The target is a maleylpyruvate isomerase N-terminal domain-containing protein from Micrococcales.

Target sequence: MVTLTRYCDELRDQWDLLRERLDDVGSDVLATPSSLPGWTVGDLMAHLGRALDAITACEPDPSAEPLSVADYLSSYAADADRIDRVTREMSQQIADDPLAGLDAVAERAFAHLDALAQQGDVVVRGRRGAIKLPDFVLTRLIELVVHGYDLAPALAAPAPVDAGARQLVAQAFAQVVADRTGVTVLVDDAAVWIRVASGRGTWDEVTTSQALRPEFLSDGLTDLRSILPLL

Starting minibinder: DRRRRRRRELLEFLMEMLEEMFEASTERYEARLRAFAEGGDPEQVEILQEDFVIKKEEYEKKMKKLKEELEKLQ

A model of the two together, with the target as the first chain:
């Protein structure tokens, strides 16, 4: 319950920050390339809408065995072609007024989230499987933070990433490492760690910046190259 | 305001999370220490004790920083 409330509040704060900053994106910028190969800035904005629309699509499934966040995220890479297609579909659906389209998507998503949250820490069925509601909200927060950094080059500084959301996402990725490998890492530089964990940077950036520390100094920092990116 | 309240509540949540993580790490340290002591490996016991002193100091430093941030919101 407390965890769910924290994640929902940070999701709202992160979305509000992104939405405020999108007011600065001119219509001519929408057609320009984003930092993600093959996607325009408008496509990236549409993908933010898709991340929220996943909330509207989920329903309680209280008898299902929930996936961990690590397992839920593991299907992203294999689903890349579908993700690209539905992103382009949303981009077309909101093309007449992208910000108004995003506002409508967000309004529906947050209204649905409020209704789900009244049931507490229930299991929900998302597009990728069953997952506990707090963990599902965390997957949405990961999307908004990672893509907040992706959107940053199209915006004036600073990056549209809420400090609280950054901390939660950095820790969520550290937990994914623990779930997949049994290795506990401590996060000292959240922004660098998120960049590397999401595939936007290299493992060398972690060691150069000392973004991670081992749990026990005598063990040294485990080389995580073989499991990166985590998405 | 609403954002100040949310930030205060987030800082309290982060402090609890850090405490829980440190408690879990302490349990893993104690289990590892016990294994090396039972195995008669005093060099590894000493290394672990030194590692844990550093970890505890880092935990206390992070907790102090969070408490200072929380006090700024008073």

All structures and binding effects here are computed, not measured, and may be mistaken.

Design 1 makes the replacements Arg32Asn and Lys62Arg in the starting binder, the initial baseline. Arg32, in the first helix, lies against target Phe216 and forms a salt bridge with Asp219. Lys62, in the second, pairs with target Asp188 near Arg213. Is this a gain, a loss or a wash?

Prediction: A large loss, with no reliable binding position. Asparagine is probably too short and too neutral to stand in for Arg32, though either replacement could be responsible.

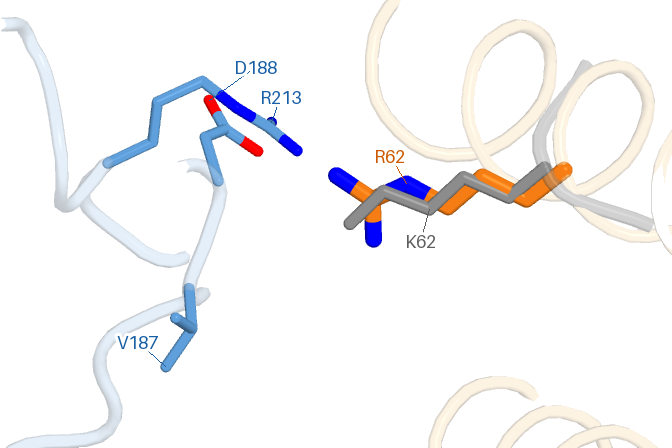
Lys62Arg overlaid on the baseline pose near target Val187, Asp188 and Arg213, with the old side chain gray, the new one orange and target residues blue. Dashes in these pictures mark polar contacts in a single prediction; the description keeps to bonds found in a majority of the models.

Design 2 carries Phe13Gln and Arg28Leu in the first helix. Phe13 nestles among target Thr3, Arg6, Tyr7 and Leu168, while Arg28 pairs with target Glu215. Good or bad for binding?

Prediction: Very bad. The binder has no dependable placement. A polar group in a largely greasy patch and a missing salt bridge are both plausible causes.

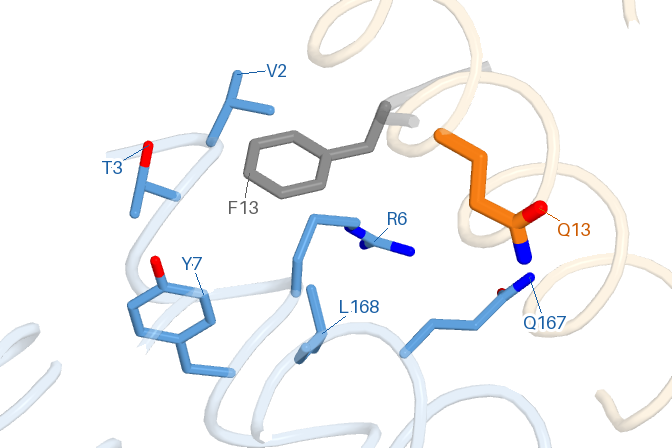
Phe13Gln overlaid on the baseline pose among target Thr3, Arg6, Tyr7 and Leu168.

Design 3 carries Lys55Glu in the second helix. Lys55 rests against target Glu215 and hydrogen-bonds to its backbone. Would this variant bind better or worse than the baseline?

Prediction: Far worse. Glu55 gains a salt bridge with target Arg213, but the backbone bond goes, as do distant contacts from binder Glu9 and Leu10. Glutamate cannot donate that hydrogen bond and may be repelled by Glu215.

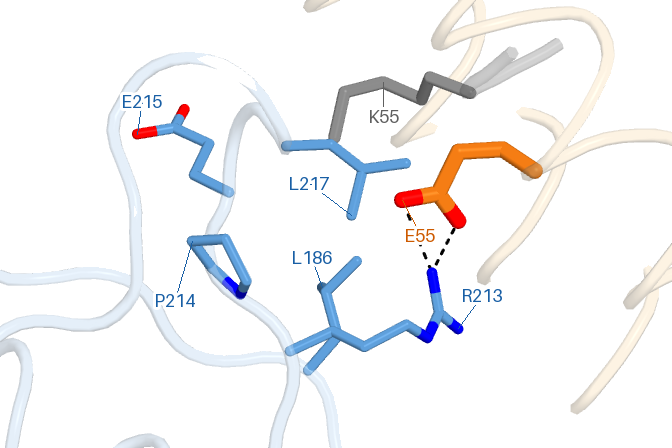
Lys55Glu near target Arg213, Pro214 and Glu215.

Design 4 combines Arg28Lys and Glu58Tyr. Arg28 forms a salt bridge with target Glu215, and Glu58, in the second helix, with target Arg213. Gain, loss or wash?

Prediction: A wash. Lys28 keeps its bridge and reaches target Thr184 and Phe216. Tyr58 trades its bridge for packing along target Leu186, Val187, Asp188 and Arg213, plus a bond to the Val187 backbone. Binder Ser25 and Tyr29 lose contacts, perhaps offsetting the additions.

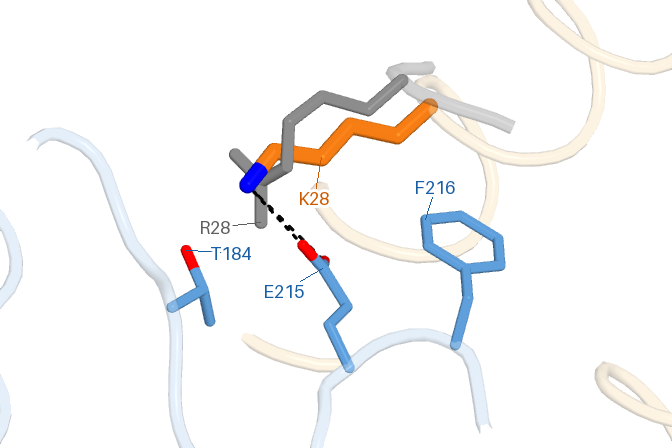
Arg28Lys beside target Thr184, Glu215 and Phe216.

Design 5 carries Phe13Tyr and Met21Leu in the first helix. Phe13 occupies the patch between target Tyr7 and Leu168, and Met21 leans on target Gln171. Good or bad for binding?

Prediction: Very bad, and no convincing complex forms. The added hydroxyl may be hard to accommodate, or branched leucine may fit Gln171 poorly. The effects cannot be separated.

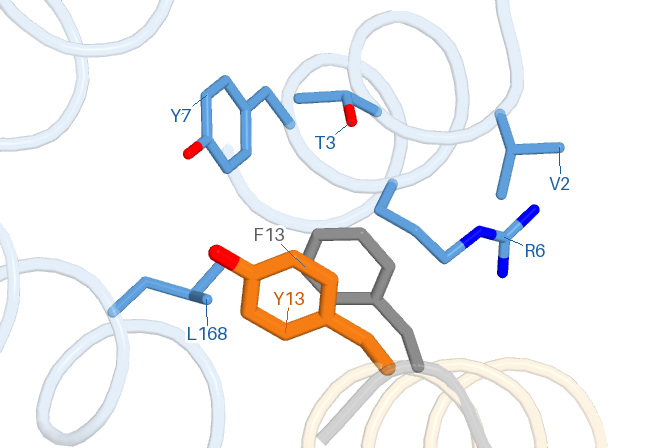
Phe13Tyr overlaid on the baseline pose among target Thr3, Arg6, Tyr7 and Leu168.

Design 6 carries Asp51Phe in the second helix. Asp51 touches target Leu217 and hydrogen-bonds to both the backbone and side chain of Ser218. Better or worse than the baseline?

Prediction: Far worse, with the binder's position left uncertain. Aspartate is a compact hydrogen-bond acceptor, and a bulky nonpolar ring presumably cannot fill that role.

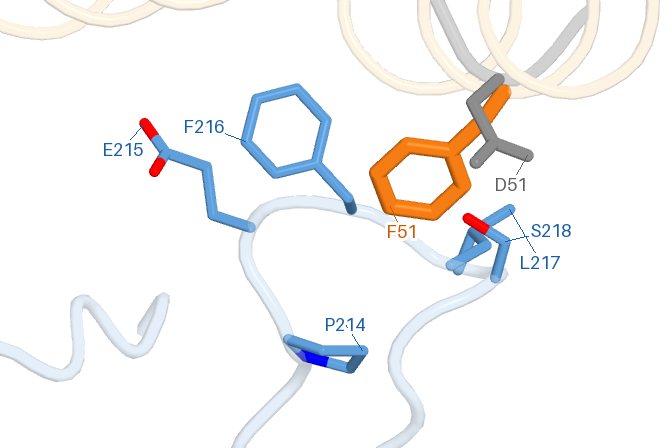
Asp51Phe overlaid on the baseline pose near target Leu217 and Ser218.

Design 7 carries Phe13Leu alone, replacing the ring that contacts target Thr3, Arg6, Tyr7 and Leu168. Gain, loss or wash?

Prediction: A gain, making this the new baseline. Leu13 keeps target Leu168 and meets Val2, Glu10 and Gly164. Nearby, binder Leu10 reaches target Ala163, and binder Glu12 takes over from Glu9 in pairing with target Arg6. A smaller side chain that is still hydrophobic may let the helix seat more comfortably.

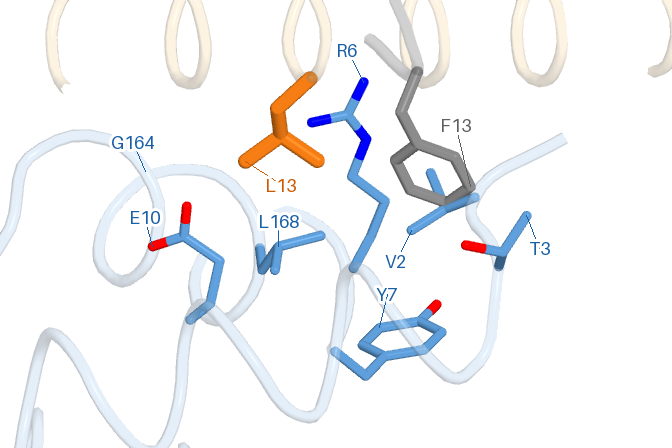
Phe13Leu among target Val2, Glu10, Gly164 and Leu168.

Design 8 makes Glu12Asn and Met17Glu in the first helix. Glu12 pairs with target Arg6, and Met17 lies across target Gln167, Leu168 and Gln171. Good or bad for binding?

Prediction: Very bad, leaving no trustworthy pose. Pressing a charge against Leu168 is a likely cost, although the removed salt bridge could contribute.

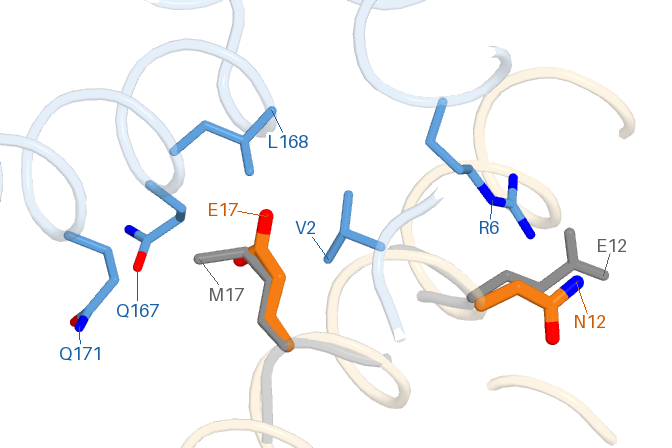
Met17Glu and Glu12Asn overlaid on the baseline pose near target Arg6, Gln167, Leu168 and Gln171.

Design 9 carries Tyr29Phe and Ala31Ser in the first helix. Tyr29 sits against target Phe216 and bonds to the Glu215 backbone, while Ala31 has no lasting target contact. Better or worse than the baseline?

Prediction: Neither; about the same. Phe29 retains the Phe216 contact, binder Asp51 now touches that ring too, and Ser31 stays out of the interface. Tyrosine's hydroxyl appears dispensable here.

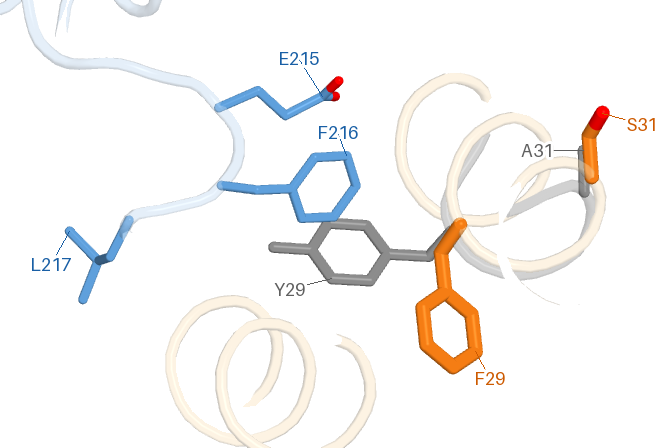
Tyr29Phe and Ala31Ser, shown with target Glu215, Phe216 and Leu217.

Design 10 carries Leu14Phe in the first helix, where Leu14 rests on target Gln167. Gain, loss or wash?

Prediction: A wash. Phe14 meets the same glutamine and finds no further partner, so the extra bulk seems to add little.

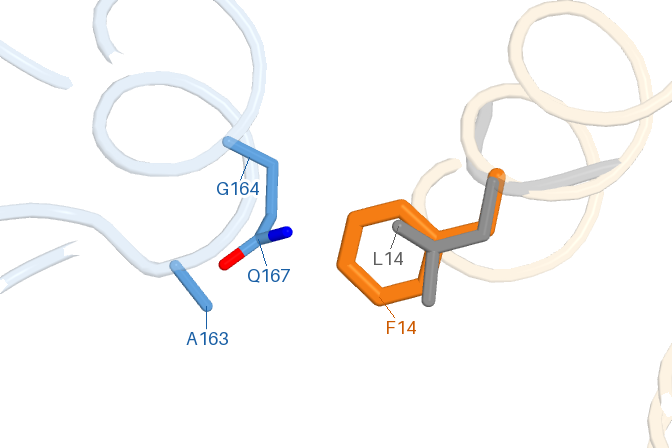
Leu14Phe near target Ala163, Gly164 and Gln167.

Design 11 carries Ser25Thr in the first helix. In the baseline, Ser25 only grazes target Glu215. Good or bad for binding?

Prediction: Neither good nor bad. Thr25 hydrogen-bonds to Glu215 and fits against it, but this may be worth little when the glutamate already has other partners.

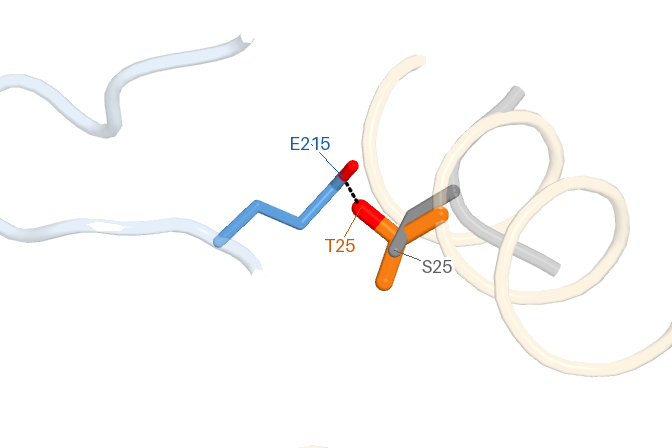
Ser25Thr beside target Glu215.

Design 12 combines Glu12Lys and Arg32Pro. Glu12 pairs with target Arg6, while Arg32 covers target Phe216 and pairs with Asp219. Better or worse than the baseline?

Prediction: Far worse, without a credible docking arrangement. Lysine could repel Arg6, and proline both removes arginine's reach and tends to break helices. Either might suffice.

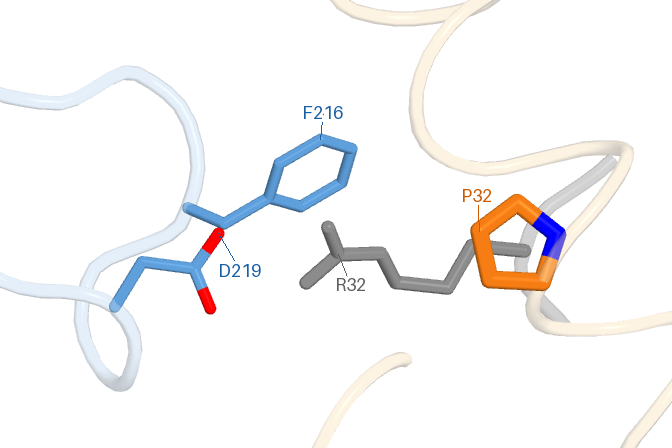
Arg32Pro overlaid on the baseline pose near target Phe216 and Asp219.

Design 13 carries Glu20Asn in the first helix, where Glu20 touches target Met1. Gain, loss or wash?

Prediction: A wash. Asn20 bonds to the Met1 backbone, while binder Glu12 loses its bridge to target Arg6. These changes may cancel, or both may be minor.

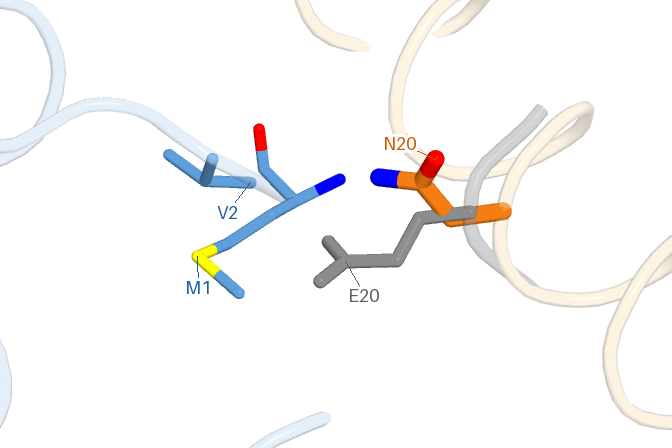
Glu20Asn beside target Met1 and Val2.

Design 14 combines Glu16Met and Lys55Arg. Glu16, in the first helix, pairs with target Arg6. Lys55 now only brushes target Leu186 and Glu215. Good or bad for binding?

Prediction: Good, and this becomes the baseline. Met16 settles against target Met1 and Val2. Arg55 lies along target Leu186 and Leu217 and bonds to the backbones of Pro214 and Glu215, despite the like charge of nearby Arg213. Hydrophobic packing and arginine's hydrogen-bond donors plausibly outweigh the loss of the Glu16 and Glu12 bridges to target Arg6, but neither replacement can be credited alone.

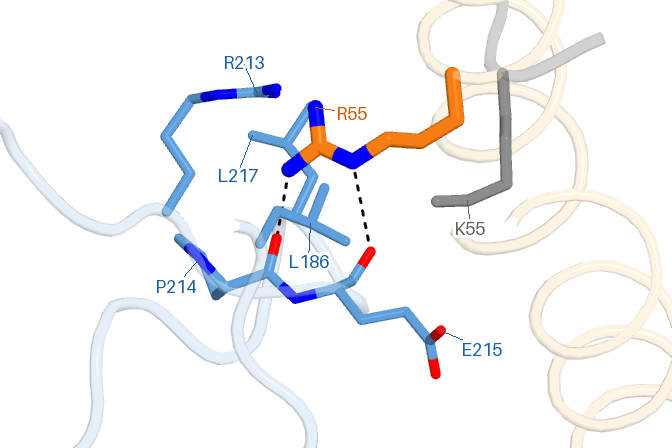
Lys55Arg among target Leu186, Arg213, Pro214, Glu215 and Leu217.

Design 15 carries Asp51Lys. Asp51 still touches target Leu217 and hydrogen-bonds to Ser218. Better or worse than the baseline?

Prediction: Far worse, with no well-defined binding mode. Like phenylalanine, lysine is larger and cannot accept these hydrogen bonds, which suggests that the site needs a short acceptor.

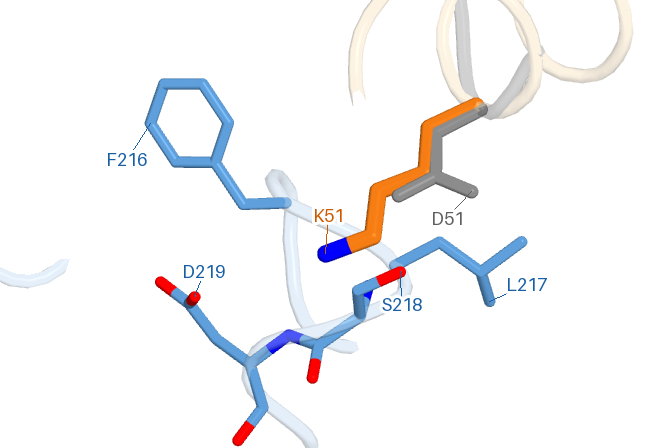
Asp51Lys overlaid on the baseline pose near target Leu217, Ser218 and Asp219.

Design 16 carries Lys72Ala near the end of the second helix, where Lys72 makes no persistent target contact. Gain, loss or wash?

Prediction: A wash. Ala72 also stays clear of the target, so the interface is probably unaffected.

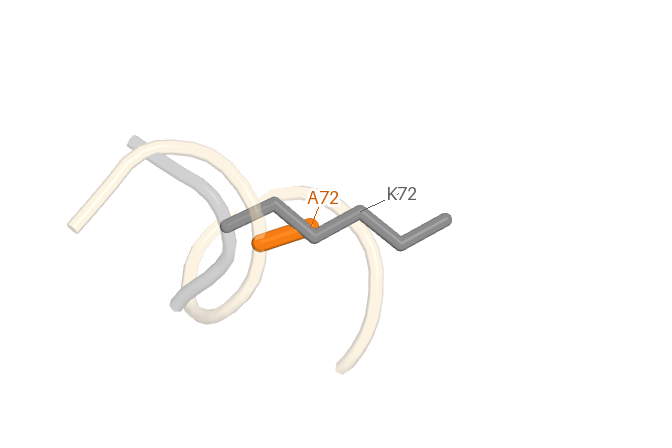
Lys72Ala, with no target residue close enough to draw.

The best overall is design 14, which carries Phe13Leu, Glu16Met and Lys55Arg. It is predicted to bind far better than the starting binder, with a confidently modelled interface.

Final sequence: DRRRRRRRELLELLMMMLEEMFEASTERYEARLRAFAEGGDPEQVEILQEDFVIRKEEYEKKMKKLKEELEKLQ

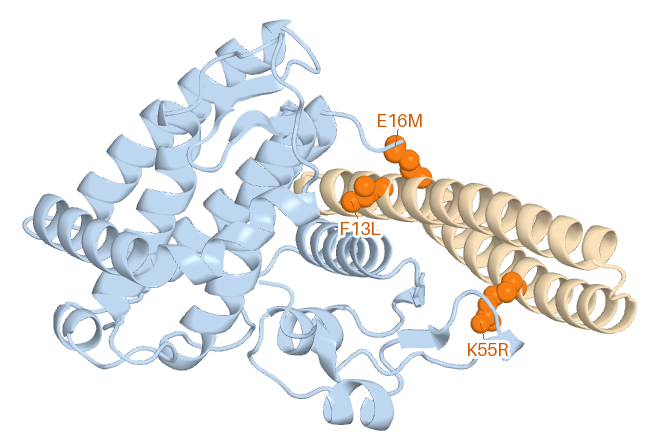
The final complex, with the target pale blue, the binder pale orange and side chains that differ from the start as orange spheres.

The predictions favor a binder that holds two regions of this target. Around target Leu168 and the N-terminus, they favor nonpolar side chains: leucine over phenylalanine at binder position 13, methionine retained at 17 and 21, and methionine at 16, the last supported only together with Arg55. Salt bridges to target Arg6 appear expendable.

Along target Pro214 to Asp219, they favor aspartate at binder position 51 to bond with Ser218, and a long, positive hydrogen-bond donor at 55. The best design also keeps a positive residue at 28 for Glu215, an aromatic ring at 29 for Phe216, and arginine at 32 for Phe216 and Asp219. Positions 14, 20, 25, 31, 58 and 72 tolerate the replacements tried, without predicted benefit.

The clearest things to avoid are phenylalanine or lysine at 51 and glutamate at 55. Adding polarity at 13 or 17, or removing arginine's charge at 28 or 32, also looks risky, though that evidence comes only from paired replacements.